The starting design is a 79-residue helical minibinder that lays its first helix across a bacterial RidA family protein.

Target sequence: MLDPKSVPLSPAIAAGDFLFLSGQIAFGPDGAMAGDDIASQTHQVFRNIQAVLATHGATLENVVNATVYLTDPEDFAAFNTVYADYFPGTPPARTTVIAGLLAGARVELTVIARQSSKDTASGPGM

Starting binder: SSEQARILLAAYNTLEFYVRHFLYAIKEHKKEGGDMSDEEEKEAIREFFEYRYEQAKEKYGENPGIKRIFEERMEQVLQ

Here is the predicted structure of the unmutated complex.
């Protein structure tokens, strides 16, 4: 029997100035993958990440670290093409690896975001 | 108001995160030979939404817009 609390993860957890997001796969509204190709899944992953960030008033510009899990090394170039469009400025630090994933996912992406603006280079006289 | 709109969006996005994971878990339970009847599944869905609503109420207080979002999404899932 399923326990209503059996989803034992949070969308994000704040710790100090940082937000730690659960890894996202391309879940659509019915709990299934939104498409079976890497480009479609990568777009949905970013929509899911943006929804979680928005809950905390953050955007992709706040992301400082990204960990990327791909199931197929042949997806790397197409993944990067879509990924780059979401980070038009300085992209976050990134790790990309090959791994098995759940639910028919071709990609999973976890990010860490920072929301503080208090770390300007100015001295104590601010 | 723009603050009410932000609260509703946040509650909706949080709910969707949990709904999608929960629906996946139901599908996996059935695929692995789980013996949950249709009525047991519906009760699990109602308990899930009740639990999620209590979490949203703890965070945002009583909000008719949030309550409506949860009720409508639950009815969609229950069909």
């Amino acid at each position: 029997m399923l326990d209503p609390k059996s989803v034992p993860l949070s969308p994000a957890i704040a710790a100090g100035d940082f937000l730690f997001l659960s890894g996202q796969i391309a879940f659509g509204p019915d709990g299934a993958m939104a498409g079976d190709d890497i480009a479609s899944q990568t777009h949905q992953v970013f929509r899911n990440i943006q929804a979680v960030l928005a809950t905390h008033g953050a955007t992709l510009e706040n992301v400082v670290n990204a960990t990327v899990y791909l199931t197929d090394p042949e997806d790397f170039a197409a993944f990067n093409t879509v990924y780059a469009d979401y980070f038009p400025g300085t992209p976050p630090a990134r790790t990309t690896v090959i791994a098995g994933l759940l639910a028919g996912a071709r990609v999973e992406l976890t990010v860490i975001a920072r929301q503080s603006s208090k770390d300007t280079a100015s001295g104590p006289g601010m | 108001s723009s603050e009410q709109a932000r609260i509703l969006l946040a509650a909706y996005n949080t709910l969707e995160f949990y709904v999608r994971h929960f629906l996946y878990a139901i599908k996996e339970h059935k695929k692995e030979g789980g013996d949950m009847s249709d009525e047991e599944e519906k009760e699990a869905i109602r308990e899930f939404f009740e639990y999620r609503y209590e979490q949203a109420k703890e965070k945002y207080g009583e909000n008719p817009g949030i309550k409506r979002i949860f009720e409508e999404r639950m009815e969609q899932v229950l069909q």

At the center, binder F17 nestles among target L9, S10, P11, S22 and Q24, with Y18 and H21 beside it. Binder A10 and N13 meet the target helix bearing A51 and T55, while R20, L23, Y24 and K27 line the target's F27–D30 loop. The binder's second helix rests against target P4 and K5, and R73 reaches from the third to the backbone of target P29.

All structures and effects here come from computational predictions, not measurements. Substitutions are always in the binder, and each mutant is compared with the parent, the best design so far.

## Mutant 1: Y24I

Swapped into the parent, Y24I is predicted to impair binding severely. The tyrosine lies against target F27 and A103, whereas isoleucine keeps only F27. Binder R20 and L23 also lose their contacts with target G28 and D30, suggesting that the broad aromatic ring helps seat this stretch of helix.

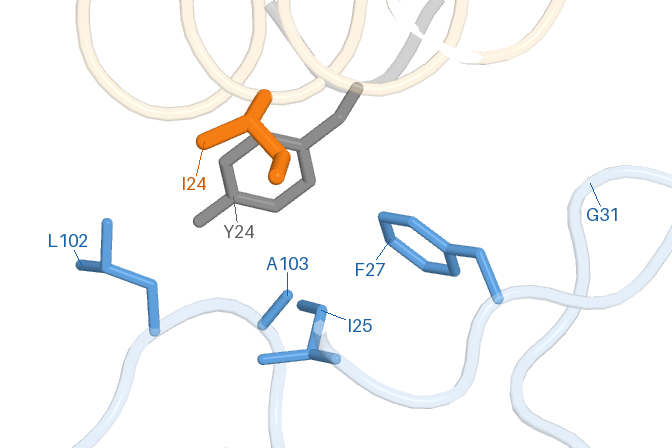
Y24I near target F27, L102 and A103, with the old side chain gray, the new one orange and target residues blue. Each close-up shows one of several predicted models, with close polar atoms joined by dashes; the description keeps to bonds found in a majority of the models.

## Mutant 2: T14I+I26V+E47D

For the binder carrying T14I+I26V+E47D, predicted association is favored over the parent. Isoleucine turns a glancing contact with target T55 into firm packing, V26 still meets target L2, and the shorter D47 draws back from target P4. Added nonpolar contact at T55 is a plausible cause, though no substitution is isolated. All three carry forward.

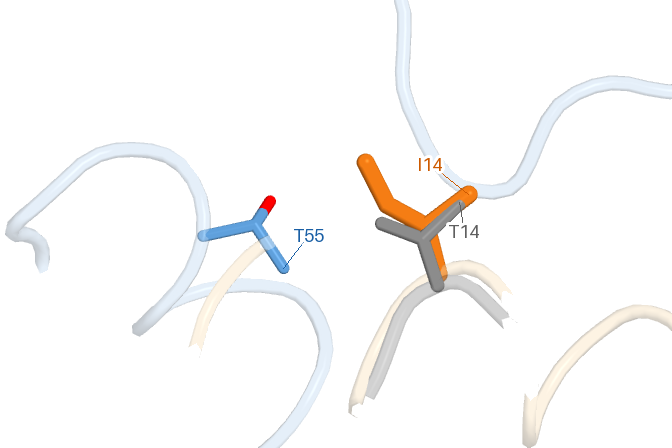
T14I beside target T55.

## Mutant 3: F17L+Y24H+M36E

F17L+Y24H+M36E probably makes a much worse binder. Leucine keeps target L9, P11 and S22 but gives up S10 and Q24. H24 trades target F27 and A103 for L102, and E36 merely brushes the target's N-terminus. The binder shifts, pulling A10 and N13 off the target helix. Shrinking either aromatic side chain could be responsible.

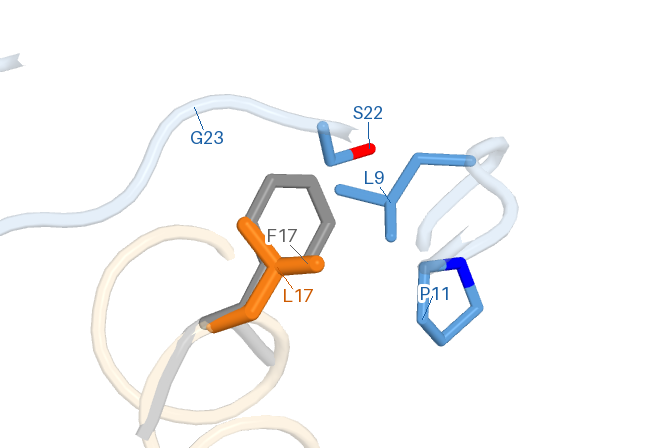
F17L among target L9, P11, S22 and G23, with the old binder overlaid on the new pose.

## Mutant 4: L23N+E40M

The L23N+E40M variant probably binds far more weakly. Where leucine rests against target D30, the polar asparagine only skims P29, D30 and G31. Methionine drops the contact E40 makes with target M1. Binder R20 also loses its hydrogen bond to the target F27 backbone, and H21 leaves target L9, so the disturbance seems to spread beyond the substituted sites.

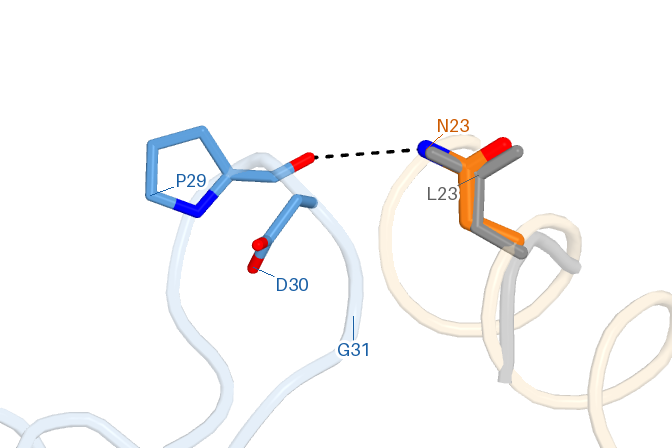
L23N alongside target P29, D30 and G31.

## Mutant 5: F17T

Introduced alone, F17T sharply weakens predicted binding. Of the pocket that surrounds the phenylalanine, threonine reaches only target L9. The binder again shifts and releases A10 and N13 from the target helix. Together with the leucine mutant, this suggests that a large ring filling the pocket holds the whole pose in register.

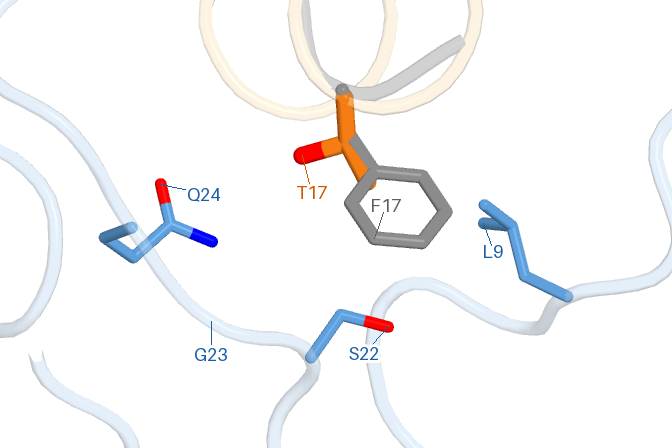
F17T near target L9, S22, G23 and Q24, with the old binder overlaid on the new pose.

## Mutant 6: N13Q+Y51F

With N13Q+Y51F, modelled association is strongly disfavored relative to the parent. Glutamine still touches target A51 and T55 but lacks the asparagine's hydrogen bond to the A51 backbone, perhaps because its amide sits one carbon farther out. Binder F51 keeps the tyrosine's contacts with target P4 and K5, making position 13 the more visible suspect.

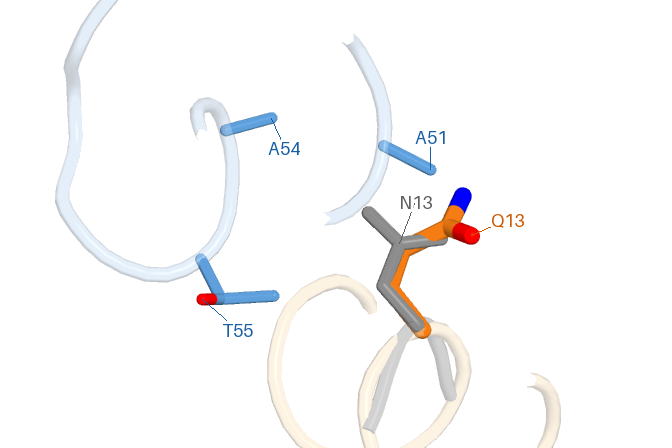
N13Q facing target A51, A54 and T55.

## Mutant 7: N13G+Y51F

N13G+Y51F is likely a much poorer binder. Glycine loses the same hydrogen bond and most of the packing, and it tends to destabilize helices. New contacts from binder M36 and F48 to target L2 and P4 do not compensate. Both position 13 mutants include Y51F, so a cost from removing the tyrosine hydroxyl cannot be excluded.

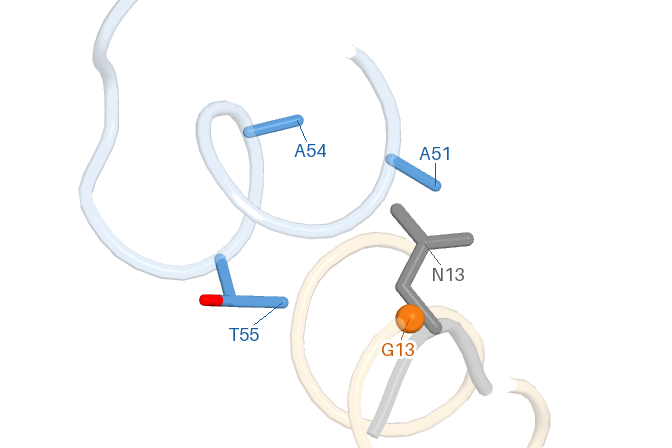
N13G facing target A51, A54 and T55.

## Mutant 8: I14V+R20F+F22H

The I14V+R20F+F22H variant is predicted to bind far worse, and it cannot be placed reliably on the target. In the parent, I14 meets target T55, F22 meets target L2, and R20 lies along target F27–P29, hydrogen bonding to the F27 backbone and N48. A phenyl ring cannot supply those bonds, but without a trustworthy structure the cause remains open.

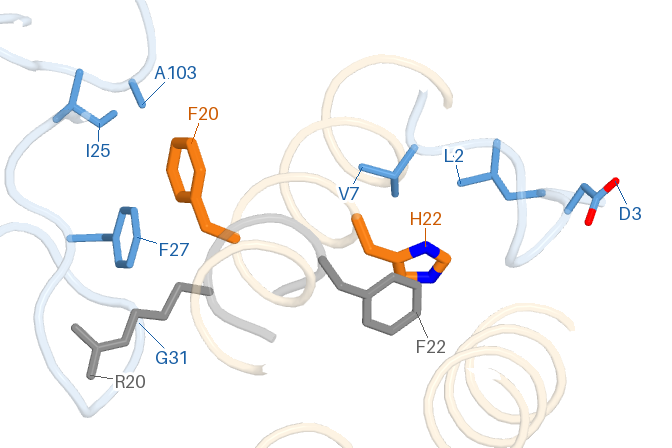
R20F and F22H, with target L2, V7, F27 and G31 among the residues drawn.

## Mutant 9: A25L+G33N

Placed in the parent, A25L+G33N boosts predicted binding. Alanine grazes target L2 and S6, and leucine grazes L2 and V7. Position 33, in a binder loop, has no steady target contact either way, and binder I14 loosens from target T55. The contacts do not explain the gain. Both substitutions carry forward.

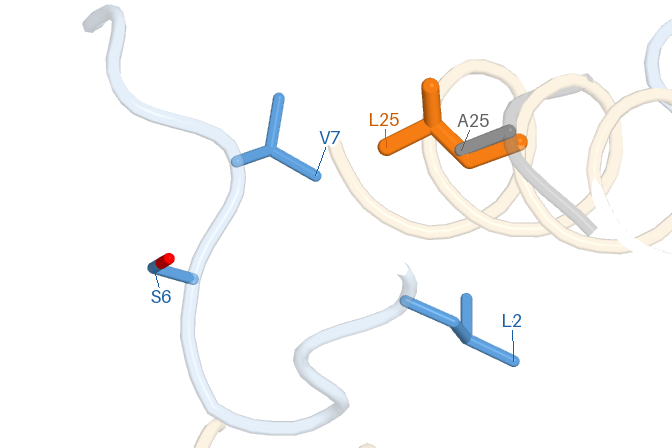
A25L near target L2, S6 and V7.

## Mutant 10: L25R+F48E+Y51V

For L25R+F48E+Y51V, computed association is less favorable than the parent's. Arginine adds hydrogen bonds to target S6, including its backbone. E48 stays marginal at target P4, and V51 moves from target K5 to P4. Removing two aromatic side chains from the second helix may cost more than the new bonds return.

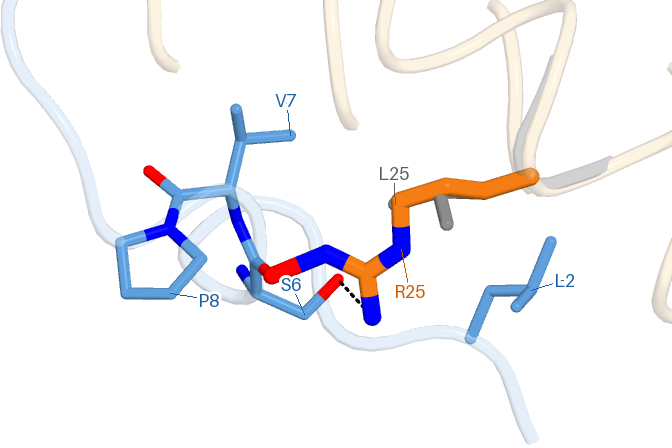
L25R near target L2, S6, V7 and P8.

## Mutant 11: R20H+Y51F+R73Q

R20H+Y51F+R73Q probably yields a far weaker binder. Histidine bonds to the target G28 backbone but gives up the arginine's bonds to F27 and N48. Q73 no longer reaches target P29, while F51 touches target P4 and K5. Binder Y18 and K27 lose their bonds to the target backbone as well. The long arginines seem suited to this loop's exposed carbonyls, though their contributions are not separated.

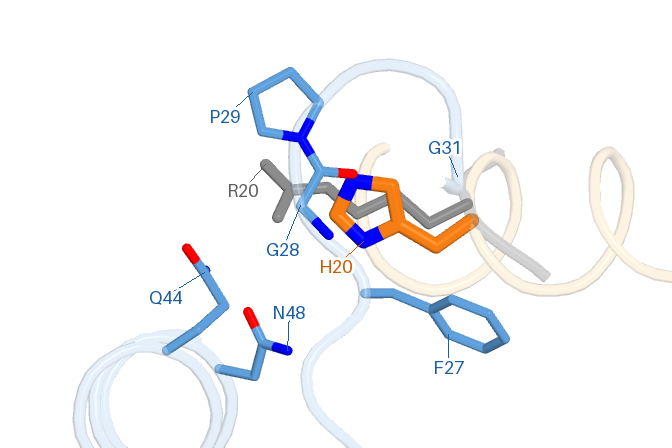
R20H near target F27, G28, P29 and N48.

## Mutant 12: A10S+I14V+R20L

The A10S+I14V+R20L variant is expected to bind much less well. S10 stays against target T55, and V14 touches it as lightly as the parent's isoleucine does. Leucine at 20 retains only target F27 and offers no hydrogen bonds, while binder L23 and K27 let go of target D30. Every R20 replacement comes with other substitutions, but together they point toward keeping the arginine.

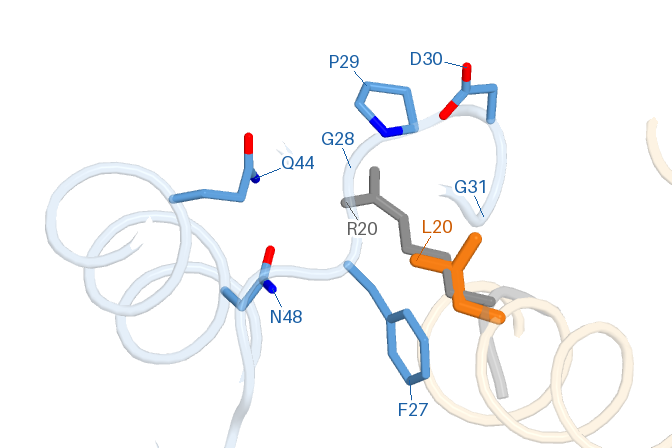
R20L beside the target F27–G31 loop, Q44 and N48.

## Mutant 13: Y24L

On its own, Y24L greatly impairs predicted binding. Leucine still reaches both target F27 and A103, although binder R20 slips off target P29. That modest change hardly explains so large a loss. Considering isoleucine and histidine too, the site appears to want the size and shape of tyrosine, beyond simple nonpolar contact.

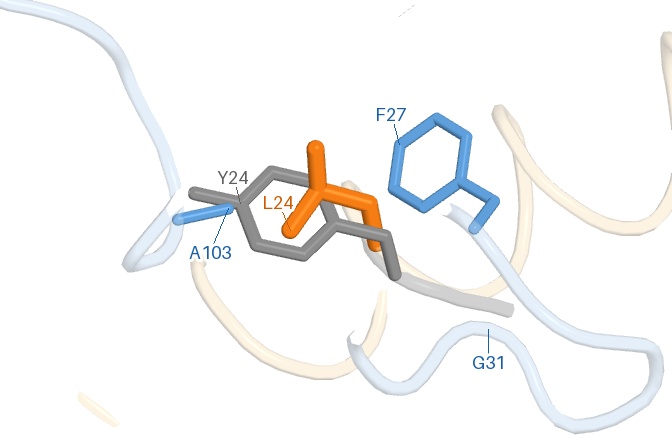
Y24L near target F27, G31 and A103.

## Mutant 14: A44V

With A44V, predicted association is on par with the parent. Alanine only brushes target L2, and valine makes no lasting contact. Binder I14 regains target T55 without evident benefit. Position 44 appears peripheral, and alanine stays.

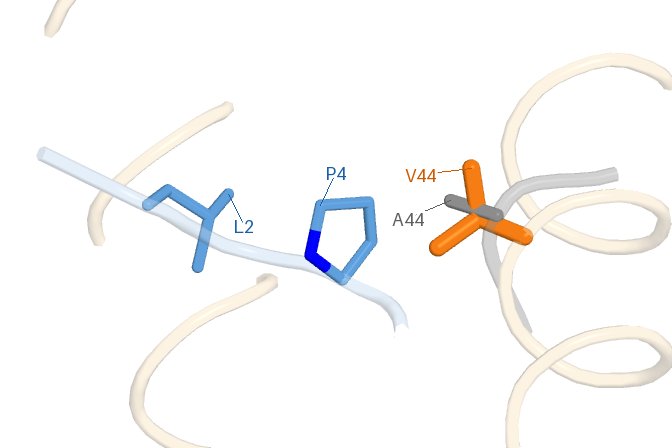
A44V near target L2 and P4.

## Mutant 15: H21R

H21R probably makes a better binder. Arginine preserves the histidine's packing against target V7 and F27 and adds hydrogen bonds to the target G23 backbone and Q24. Its long aliphatic stem likely covers the nonpolar surface while delivering the guanidinium group to acceptors that histidine cannot reach. The substitution carries forward.

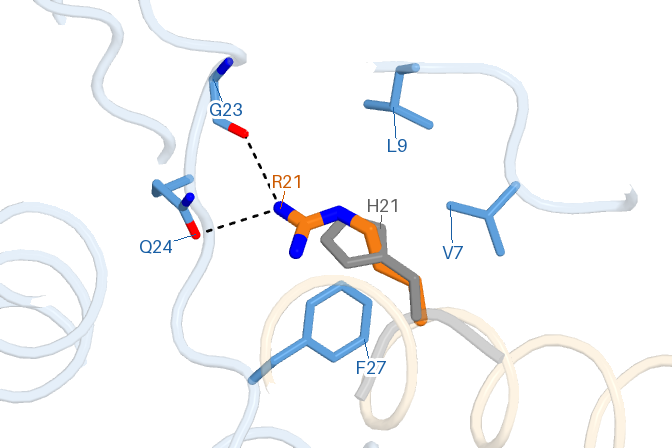
H21R among target V7, L9, G23, Q24 and F27.

## Mutant 16: H29E+D47E

The H29E+D47E variant probably binds about as well as the parent. Glutamate at 29 lies against target L2 as histidine does, and position 47 remains at the fringe of target P4. These edge positions seem tolerant, and neither substitution is kept.

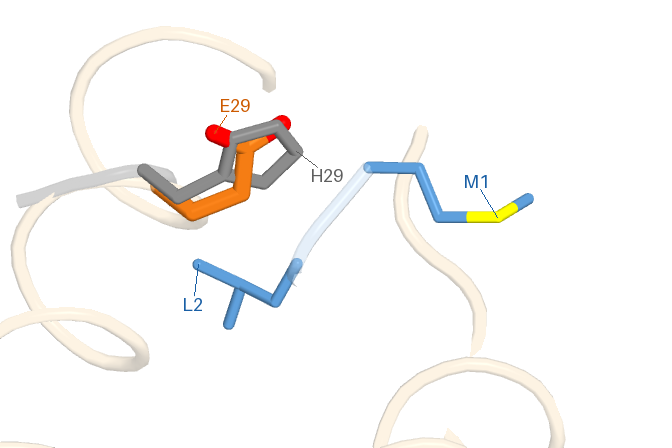
H29E beside target M1 and L2.

## Mutant 17: R21S+L25N+V26M

Swapping in R21S+L25N+V26M heavily reduces predicted binding. Serine keeps target F27 but loses V7 and the bonds to G23 and Q24. N25 exchanges packing against target S6 for faint contacts with L2 and V7, while M26 still meets target L2. Losing the arginine's reach is the likeliest cause, though its companions may contribute.

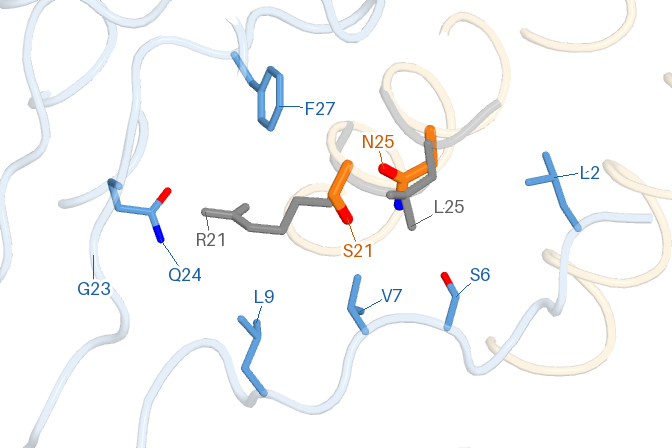
R21S and L25N near target S6, V7, G23, Q24 and F27.

## Mutant 18: E16R+A44Y

For the binder carrying E16R+A44Y, modelled association is disfavored. Glutamate only skirts target P29, whereas arginine bonds to target N48 and lies against N48 and A51. Y44 settles against target L2, and binder Y24 gains target G31. These added contacts do not account for the decline. One possibility is repulsion between R16 and nearby binder R20 or target R47.

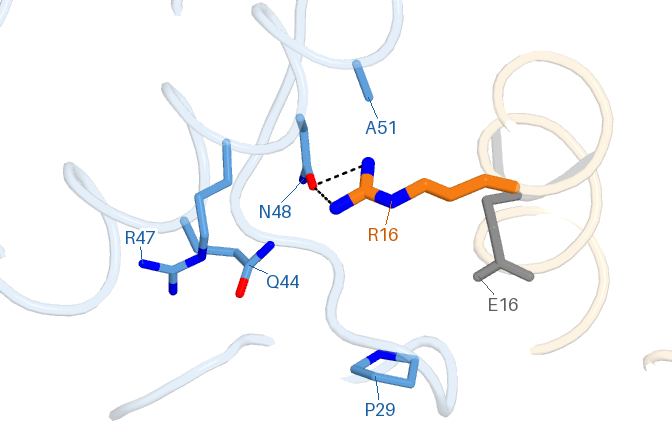
E16R near target P29, Q44, R47, N48 and A51.

## The final design

The best design is mutant 15, which carries T14I+H21R+A25L+I26V+G33N+E47D. It has a confidently modelled interface and is predicted to bind far better than the start.

Final binder: SSEQARILLAAYNILEFYVRRFLYLVKEHKKENGDMSDEEEKEAIRDFFEYRYEQAKEKYGENPGIKRIFEERMEQVLQ

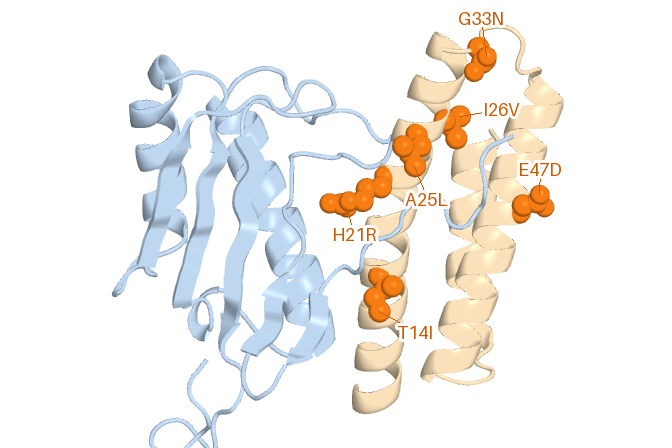
The whole final complex, with the target pale blue, the binder pale orange and side chains that differ from the start as orange spheres.

## What this target wants

The predictions favor a helix anchored by aromatic side chains: F17 in the pocket formed by target L9–P11, S22 and Q24, and Y24 against target F27 and A103. Single substitutions support both. Binder Y18, never varied, adds packing and a bond to the target L9 backbone.

Around these anchors, the models prefer hydrogen bond donors of suitable length. R21 reaches target G23 and Q24 and is the only isolated gain. R20 at target F27 and N48, N13 at target A51 and R73 at target P29 also look worth keeping, as do nonpolar side chains at binder 14, 23 and 25, though that evidence comes from combined substitutions.

Binder positions 29 and 47 appear more forgiving, and 44 accepts valine. The predictions argue against shrinking the aromatic anchors, shortening the interface arginines, or assuming that extra contacts at the rim will strengthen binding.